# A nanobody against a DUF1871 family protein

The target is a DUF1871 family protein from Desertihabitans.

Target sequence: MVRISATPPGRGPAQQIVRAGLQRWDPIGSIRAGGPADEYDDLVEPVLETAASGAGAETLGSALRQVLRSDYGLSRPEGECVDVARDVLEGLHAGRHLPPPGTTEPAPEDSGTGFVRG

Starting nanobody, numbered sequentially along the chain: QVQLQESGGGLVQAGGSLRLSCAASGITFKNAFRAWYRQTPGKQRERIAIIAANGNIRYVDSVKGRFTISRDDAKNTMYLQMNSLIPEDTAVYYCNLVNGQAPPNEVFWGRGTQVTVSS

This is the structural model for those sequences.
């Protein structure tokens, strides 16, 4: 399960990329119907942590699909969830927040400087 | 025609309690996402409590332990029991229902009910 406590996400560029991707997706439809922009903020850190552990689009997409089912009781096609995951991962790679594709080693947790340990 | 009607709002002294109701017509709550939101002037609506279609319940930290969301599927109604009210709880409270059985999702809002908590 991807969802954890209602901790506000960090303000870093990686968190912003994930947040924007979830907002664009808006799987509940709440944002486009007048709901708050922070509707999915509880998912930002879990999604980023999953991406940082080396998950690919299929794995992250399946996690998104599961969270929708468990937290909201909503069914979305797996391909849609995978496409959202791919878009988020591409943004994170473009911003250099993840190792290059094809690397099996996950990004270091909480390194602070990115390359100090590596 | 789907309608959501909130009731139970009003003026209450700090420390008091209110119970809000949201009755739905034209759509069945069962297997729907349901939530309470609130809005103070000049701010976005804040989602404060959820009952997911599978029955899972979640609250934001500011209301945990004080508010209880519940439902009565036979009456097609959901509730928000609000205890230990504080002035910061003053807001218009909206019920929200999302039917996501088949895309695209249908999202419905009530007209809102005012809750005012005086010190």
């Amino acid at each position: 399960m991807v969802r954890i406590s209602a901790t506000p996400p960090g303000r870093g560029p990686a968190q912003q990329i994930v947040r924007a991707g979830l907002q664009r997706w808006d799987p509940i439809g709440s944002i486009r119907a007048g709901g708050p922009a922070d509707e999915y903020d509880d998912l930002v850190e879990p999604v980023l942590e999953t991406a940082a552990s080396g998950a690919g689009a299929e794995t992250l997409g399946s996690a998104l699909r599961q969270v929708l089912r468990s937290d909201y009781g909503l069914s979305r096609p797996e391909g849609e969830c995978v496409d959202v995951a791919r878009d988020v991962l591409e943004g994170l790679h473009a911003g250099r927040h993840l190792p290059p594709p094809g690397t099996t080693e996950p990004a270091p947790e909480d390194s602070g400087t990115g390359f100090v340990r590596g | 025609q789907v309608q959501l009607q909130e009731s139970g709002g009003g003026l209450v002294q700090a420390g008091g309690s209110l119970r809000l109701s949201c009755a739905a017509s034209g759509i069945t709550f069962k297997n729907a996402f349901r939530a309470w939101y609130r809005q103070t002037p000049g701010k976005q609506r804040e989602r404060i409590a959820i009952i997911a279609a599978n029955g899972n319940i979640r609250y934001v930290d500011s209301v945990k332990g004080r508010f209880t969301i519940s439902r009565d599927d036979a009456k097609n109604t959901m509730y928000l029991q609000m205890n230990s009210l504080i002035p910061e709880d003053t807001a218009v409270y909206y019920c929200n229902l999302v039917n996501g059985q088949a895309p695209p999702n249908e999202v419905f809002w009530g007209r809102g009910t005012q809750v005012t908590v005086s010190s």

Nothing here has been measured: every structure and every effect on binding is a computed prediction.

## Side chains from the three CDRs

The first round makes the swaps R58W/G100H, and it seems from the prediction that this variant binds less strongly than the starting design. In CDR2, the binder's R58 forms a salt bridge with the target's D42, though it also lies near the like charge of target R3. G100, in CDR3, only grazes target L74 and S75. Tryptophan gives up the charge pair and histidine adds bulk where there was no side chain. The variant has no reliable placement on the target, and either swap could be responsible. The starting sequence remains the working design.

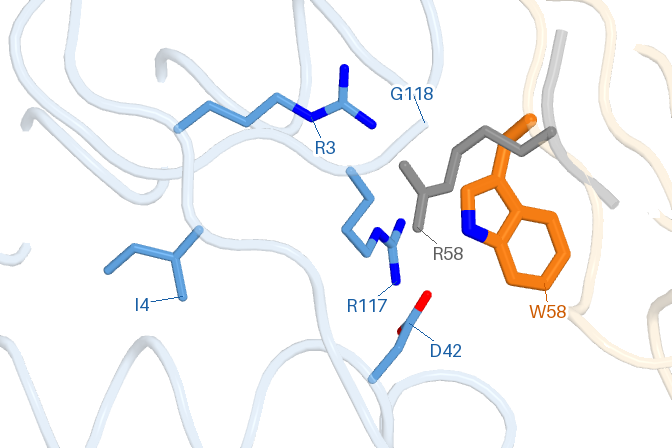
R58W near target R3, I4 and D42, with the old side chain in gray, the new one in orange and target residues in blue. The close-ups each come from a single predicted structure, whose polar contacts are dashed; the text follows the consensus of the predictions, so the two can differ.

Following F33D/P103R, the complex shows impaired binding in the model. The binder's F33, in CDR1, rests against target I28 and Y72, while P103 in CDR3 lies against target R76. No dependable complex emerges, but the chemistry suggests a cost for each swap: aspartate brings a charge to a hydrophobic patch, and arginine puts one positive charge beside another. Neither is kept.

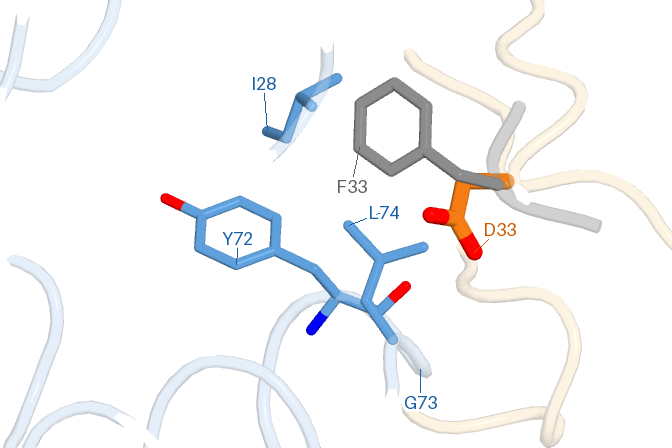
F33D with target I28, Y72, G73 and L74.

Applied to this binder, N105F is predicted to be detrimental to binding. N105, in CDR3, hydrogen-bonds to the target backbone at P27 and I28, touches the I28 side chain, and makes a further hydrogen bond to target R76. A phenyl ring cannot replace those bonds and may be too large for the space. The variant's position on the target is uncertain, and asparagine stays.

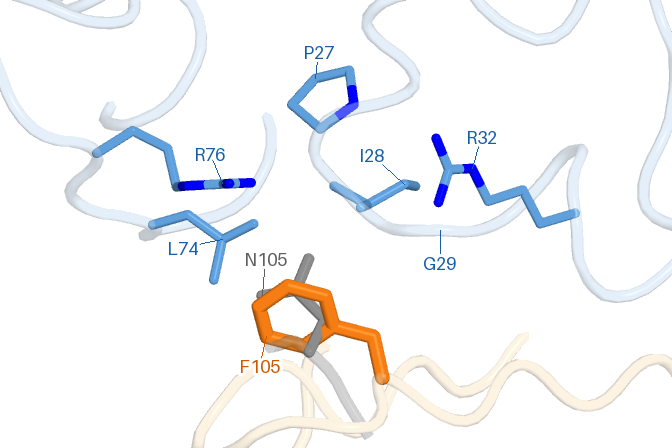
N105F among target P27, I28, G29, R32, L74 and R76.

## CDR2 and the target stretch from R69 to L74

N54Q/G100Y leaves predicted binding essentially unchanged. The binder's N54, in CDR2, hydrogen-bonds to the backbone of target R69, whereas the longer glutamine merely brushes target G73. Tyrosine at 100 reaches further than glycine, bonding to the backbone of target Y72 and leaning on L74. Elsewhere, the binder's Y37, R45 and R47 pick up packing contacts, while R58 loses its salt bridge, F33 leaves target I28 and P103 leaves target R76. Gains and losses appear to cancel, and the working design stays as it is.

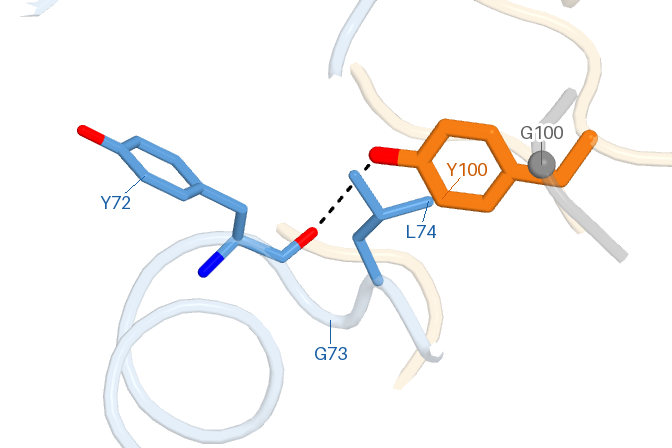
G100Y beside target Y72, G73 and L74.

The next round tests N54L, which is flagged as probably looser than the working design. Leucine is close to asparagine in size but cannot hydrogen-bond to the backbone of target R69, and the model finds no convincing fit. Glutamine also lost that bond, so the bond alone may not be decisive; the glutamine variant, however, kept a polar side chain and had Y100 to help. N54 is retained.

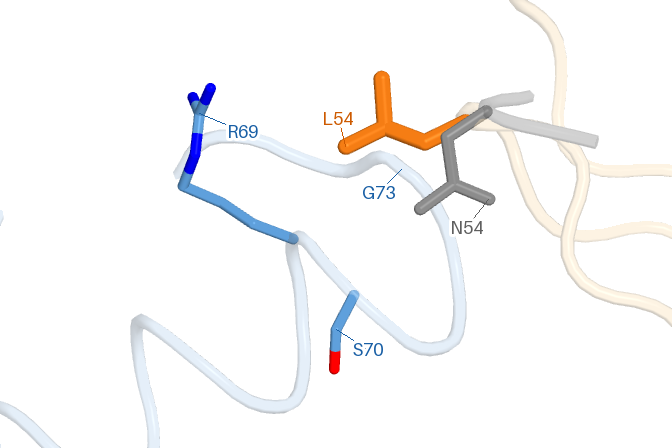
N54L, with the variant laid onto the earlier design's pose, near target R69, S70 and G73.

N54D/R58N is expected to render the binder less potent at binding the target. Aspartate keeps the shape of N54 but cannot donate a hydrogen bond to a backbone carbonyl, and asparagine at 58 has no charge to pair with target D42. Together they make CDR2 more negative opposite an acidic part of the target, a plausible cost, although no trustworthy complex is available to show it. Both are dropped.

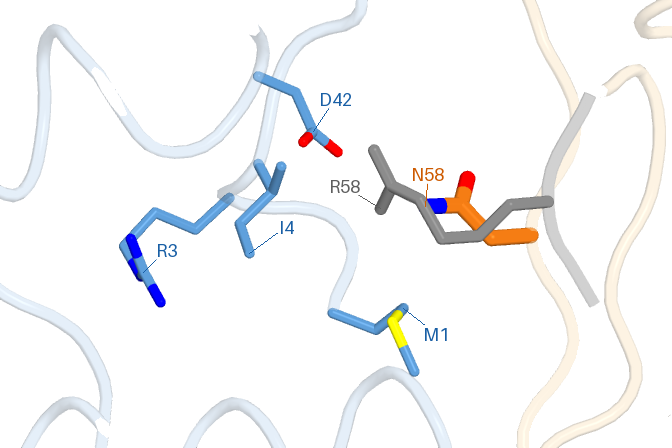
R58N near target M1, R3, I4 and D42.

With A52W/G100E, it seems that the modelled variant binds less strongly than the working design. The binder's small A52, in CDR2, sits against target Y72, and G100 lies at the edge of target L74 and S75. Tryptophan may be hard to accommodate, or glutamate may be poorly suited to the neighborhood of a leucine. The binding mode is unresolved and the two effects cannot be separated, so neither swap goes forward.

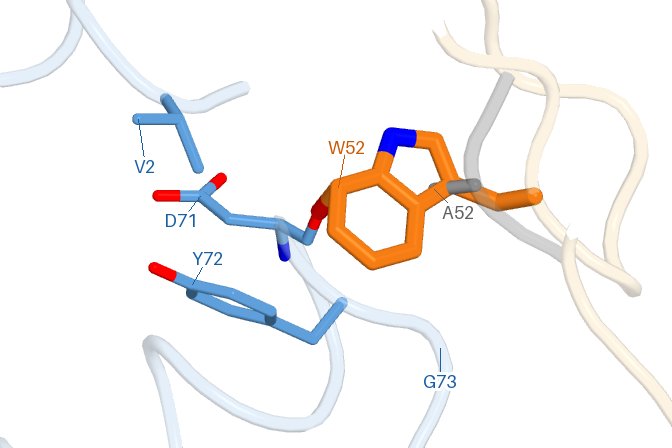
A52W with target V2, D71, Y72 and G73.

## CDR1 away from the contact surface

Following R34M, the complex shows improved binding in the prediction. Neither arginine nor methionine at this CDR1 position makes a lasting contact with the target, so the contacts do not explain the gain. An uncharged, hydrophobic side chain may better support the nanobody's own loops, but that is conjecture. M34 enters the working design.

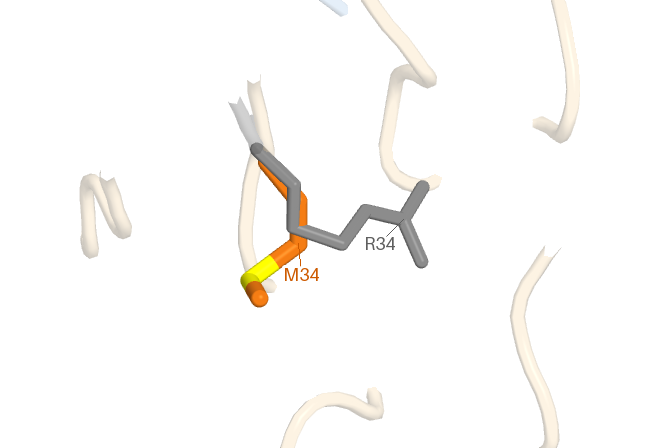
R34M, with no target residue close enough to be drawn.

## CDR3 and the target stretch from I28 to A33

Applied to the new working design, V98I/P104E is predicted to be detrimental. The binder's V98 contacts target I28, and isoleucine enlarges it by one carbon. P104 has no persistent partner on the target, but replacing it removes a backbone constraint from CDR3 and adds a charge. The model cannot place this variant with assurance, leaving open whether crowding or an altered loop is the cause. The pair is set aside.

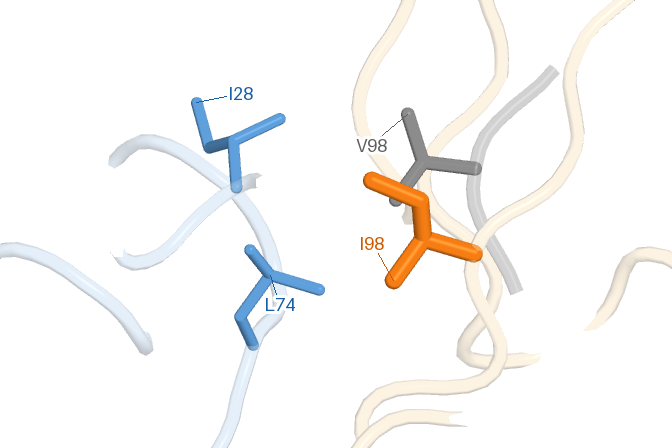
V98I beside target I28 and L74.

V107I on its own weakens predicted binding. The binder's V107 lies against target G29 and A33, where a loop runs into a helix. Those residues have little or no side chain, so the valine sits close to the target backbone, and there may be no room for an extra carbon in this arrangement. No well-defined complex results, and valine stays.

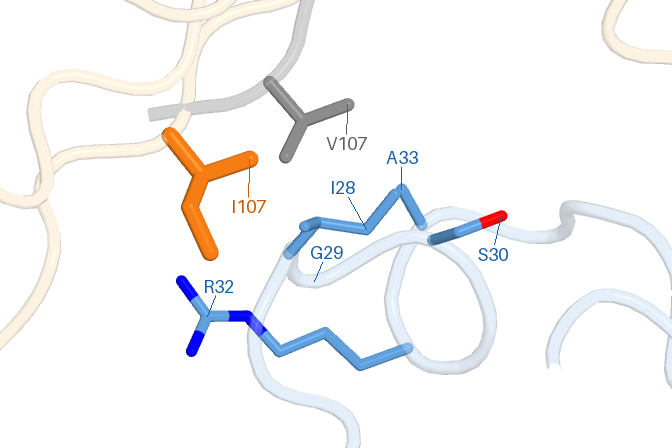
V107I with target I28, G29, S30, R32 and A33.

## CDR2 and the acidic residues D42 and D71

N56M/R58Q is flagged as probably far looser than the working design. The binder's N56 hydrogen-bonds to the backbone of target S70, and R58 by now forms salt bridges with target D42 and D71 and also lies against D71. Methionine is a poor hydrogen-bonding partner, and glutamine is neutral. Removing these neighboring polar anchors together could account for the large loss and the lack of a credible docked structure. Both swaps are discarded.

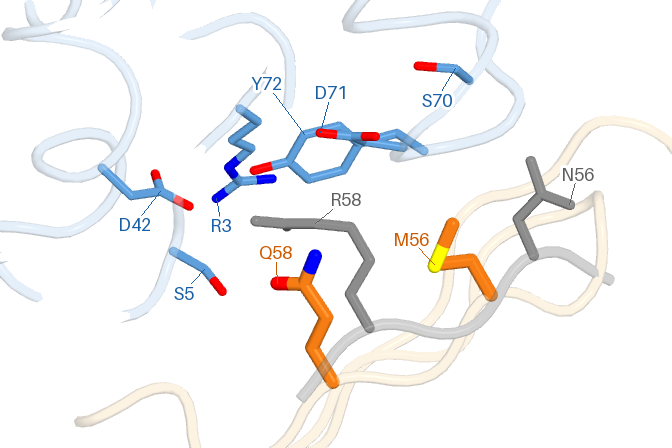
R58Q and N56M with target R3, S5, D42, S70, D71 and Y72.

I50L/R58G renders the binder less potent at binding, according to the model. The binder's I50 contacts target Y72, but leucine meets V2 and I4 near the target's N-terminus instead. Glycine at 58 only skims that same segment, and the salt bridges are gone. The binder's W109 gains packing on target A33, while N56 loses its bond to the target backbone at S70 and N105 its bond at I28. The new nonpolar contacts seem a poor trade, and the working design is unchanged. Every variant lacking R58 has fared worse, though each carries a second swap.

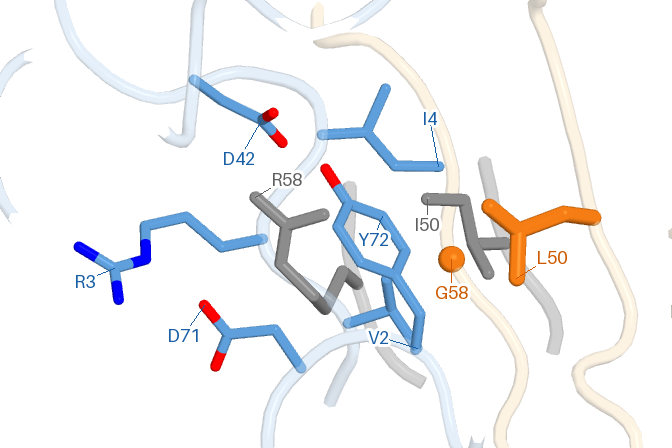
R58G and I50L with target V2, R3, I4, D42, D71 and Y72.

## The surface between I28, E39 and Y72

It seems that the A52Y/G100S variant binds more strongly than the working design in the model. Where the binder's alanine touched only target Y72, tyrosine packs against both I28 and Y72 and hydrogen-bonds to target E39. Its ring suits the hydrophobic patch, and its hydroxyl, which tryptophan lacks, suits the adjacent carboxylate. S100 replaces a glancing contact at target L74 with a hydrogen bond to the target backbone at I28 and another, from its own backbone, to target R76.

The binder also shifts on the target. Its F33 gains target L74, its Y37 leaves target P36 and E39 for A33 and G34, and its Q44 loses target P36. Both swaps make new contacts, so the credit cannot be divided, and both are carried forward.

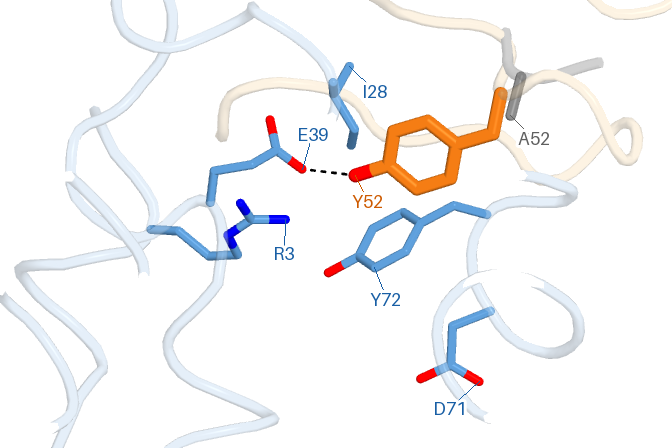
A52Y, with the old binder laid onto the new pose, among target R3, I28, E39, D71 and Y72.

Following Y52E, the complex shows greatly impaired binding in the prediction, with no settled orientation. Glutamate removes the ring that covers target I28 and Y72 and would bring a negative charge toward target E39, the hydroxyl's former partner. Lost packing and repulsion are both likely causes. This single swap shows that position 52 matters in the shifted arrangement, and Y52 stays.

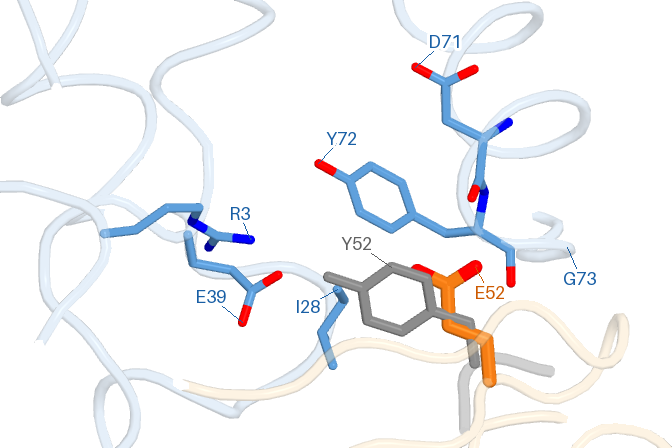
Y52E, with the variant laid onto the earlier design's pose, near target R3, I28, E39, D71, Y72 and G73.

## CDR3 along G29, R32 and A33

Applied to this binder, A102P/N105P is predicted to be highly beneficial. In the working design, the binder's N105 retains only its hydrogen bond to target R76. Proline gives that up and nestles against target I28, G29 and R32, a surface that may suit its compact ring better than the phenylalanine tried earlier. Position 102 has no stable target contact before or after, but the swaps create a run of prolines from 102 to 105 that may stiffen CDR3 in a suitable shape.

Elsewhere, the binder's R47 gains a hydrogen bond to target S30, V98 meets target G29 and Q101 meets target L74, while Y37 loses target A33 and G34. Neither proline is tested alone, and both join the working design.

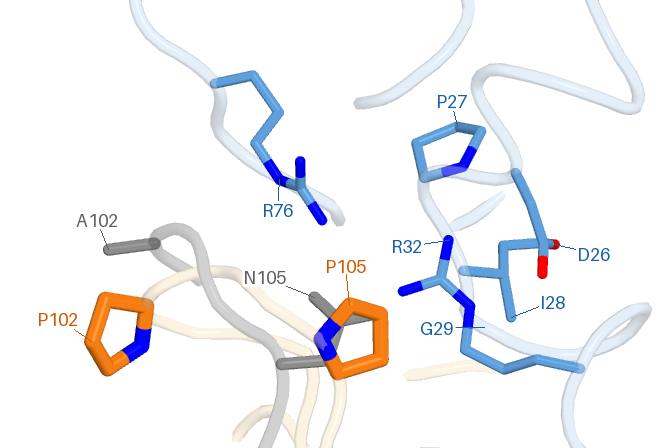
N105P and A102P with target D26, P27, I28, G29, R32 and R76.

V98I/V107I strengthens predicted binding. The partners stay the same: binder position 98 rests on target G29, and position 107 on target R32 and A33. The slightly larger side chains may simply fill these contacts more fully. Both swaps appeared in losing variants earlier, V107I by itself, when V98 faced target I28 and V107 faced target G29 and A33. The changed surroundings plausibly make room for them, and the pair is kept.

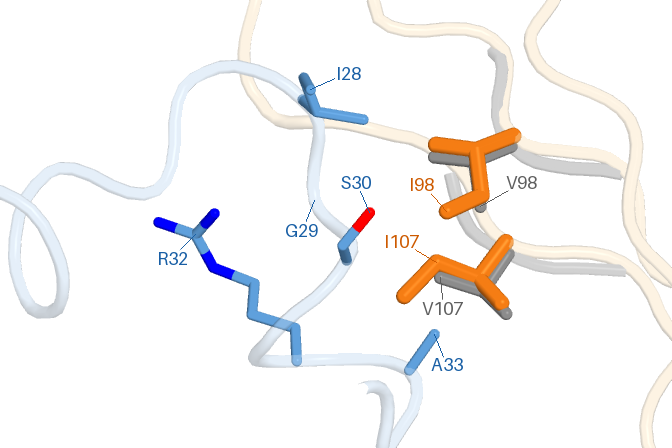
V107I and V98I with target I28, G29, S30, R32 and A33.

## The assembled interface

The best design overall carries R34M/A52Y/V98I/G100S/A102P/N105P/V107I. It is predicted to bind far better than the starting nanobody, and its interface is modelled with confidence.

Final sequence: QVQLQESGGGLVQAGGSLRLSCAASGITFKNAFMAWYRQTPGKQRERIAIIYANGNIRYVDSVKGRFTISRDDAKNTMYLQMNSLIPEDTAVYYCNLINSQPPPPEIFWGRGTQVTVSS

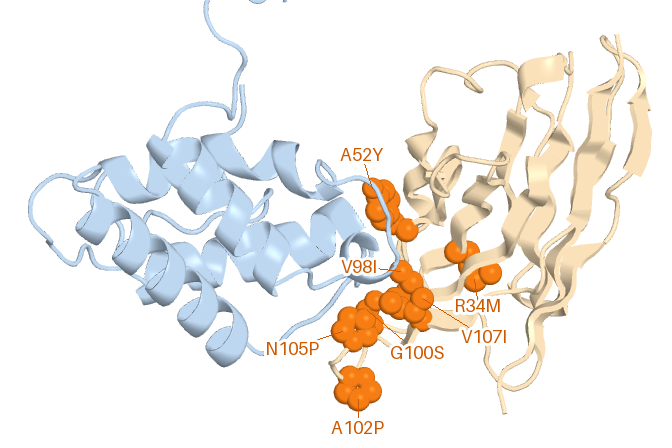
The whole final complex, with the target in pale blue, the binder in pale orange and the side chains that differ from the start as orange spheres.

The predictions favor aromatic cover for the target's I28, Y72 and L74, supplied by the binder's F33 and Y52, with the tyrosine hydroxyl reaching target E39. Beside this patch they favor positive charge: binder R47 pairs with target E39, and R58 with E39 and D42. Short polar side chains suit the target's exposed backbone, with binder N54 and N56 bonding to S70 and D71, and S100 to I28.

Along target I28 to A33, the predictions favor compact nonpolar residues, namely binder I98, P105 and I107, on a proline-rich CDR3 whose P103 rests against target R76. The isoleucines help only in the later arrangement, so their fit depends on the rest of the design. Methionine is preferred to arginine at binder position 34, for reasons the contacts do not reveal.

The clearest thing to avoid is glutamate at binder position 52. Leucine at 54 and phenylalanine at 105 are also disfavored where tested, and the paired swaps argue, less directly, against putting a charge at 33 or giving up R58.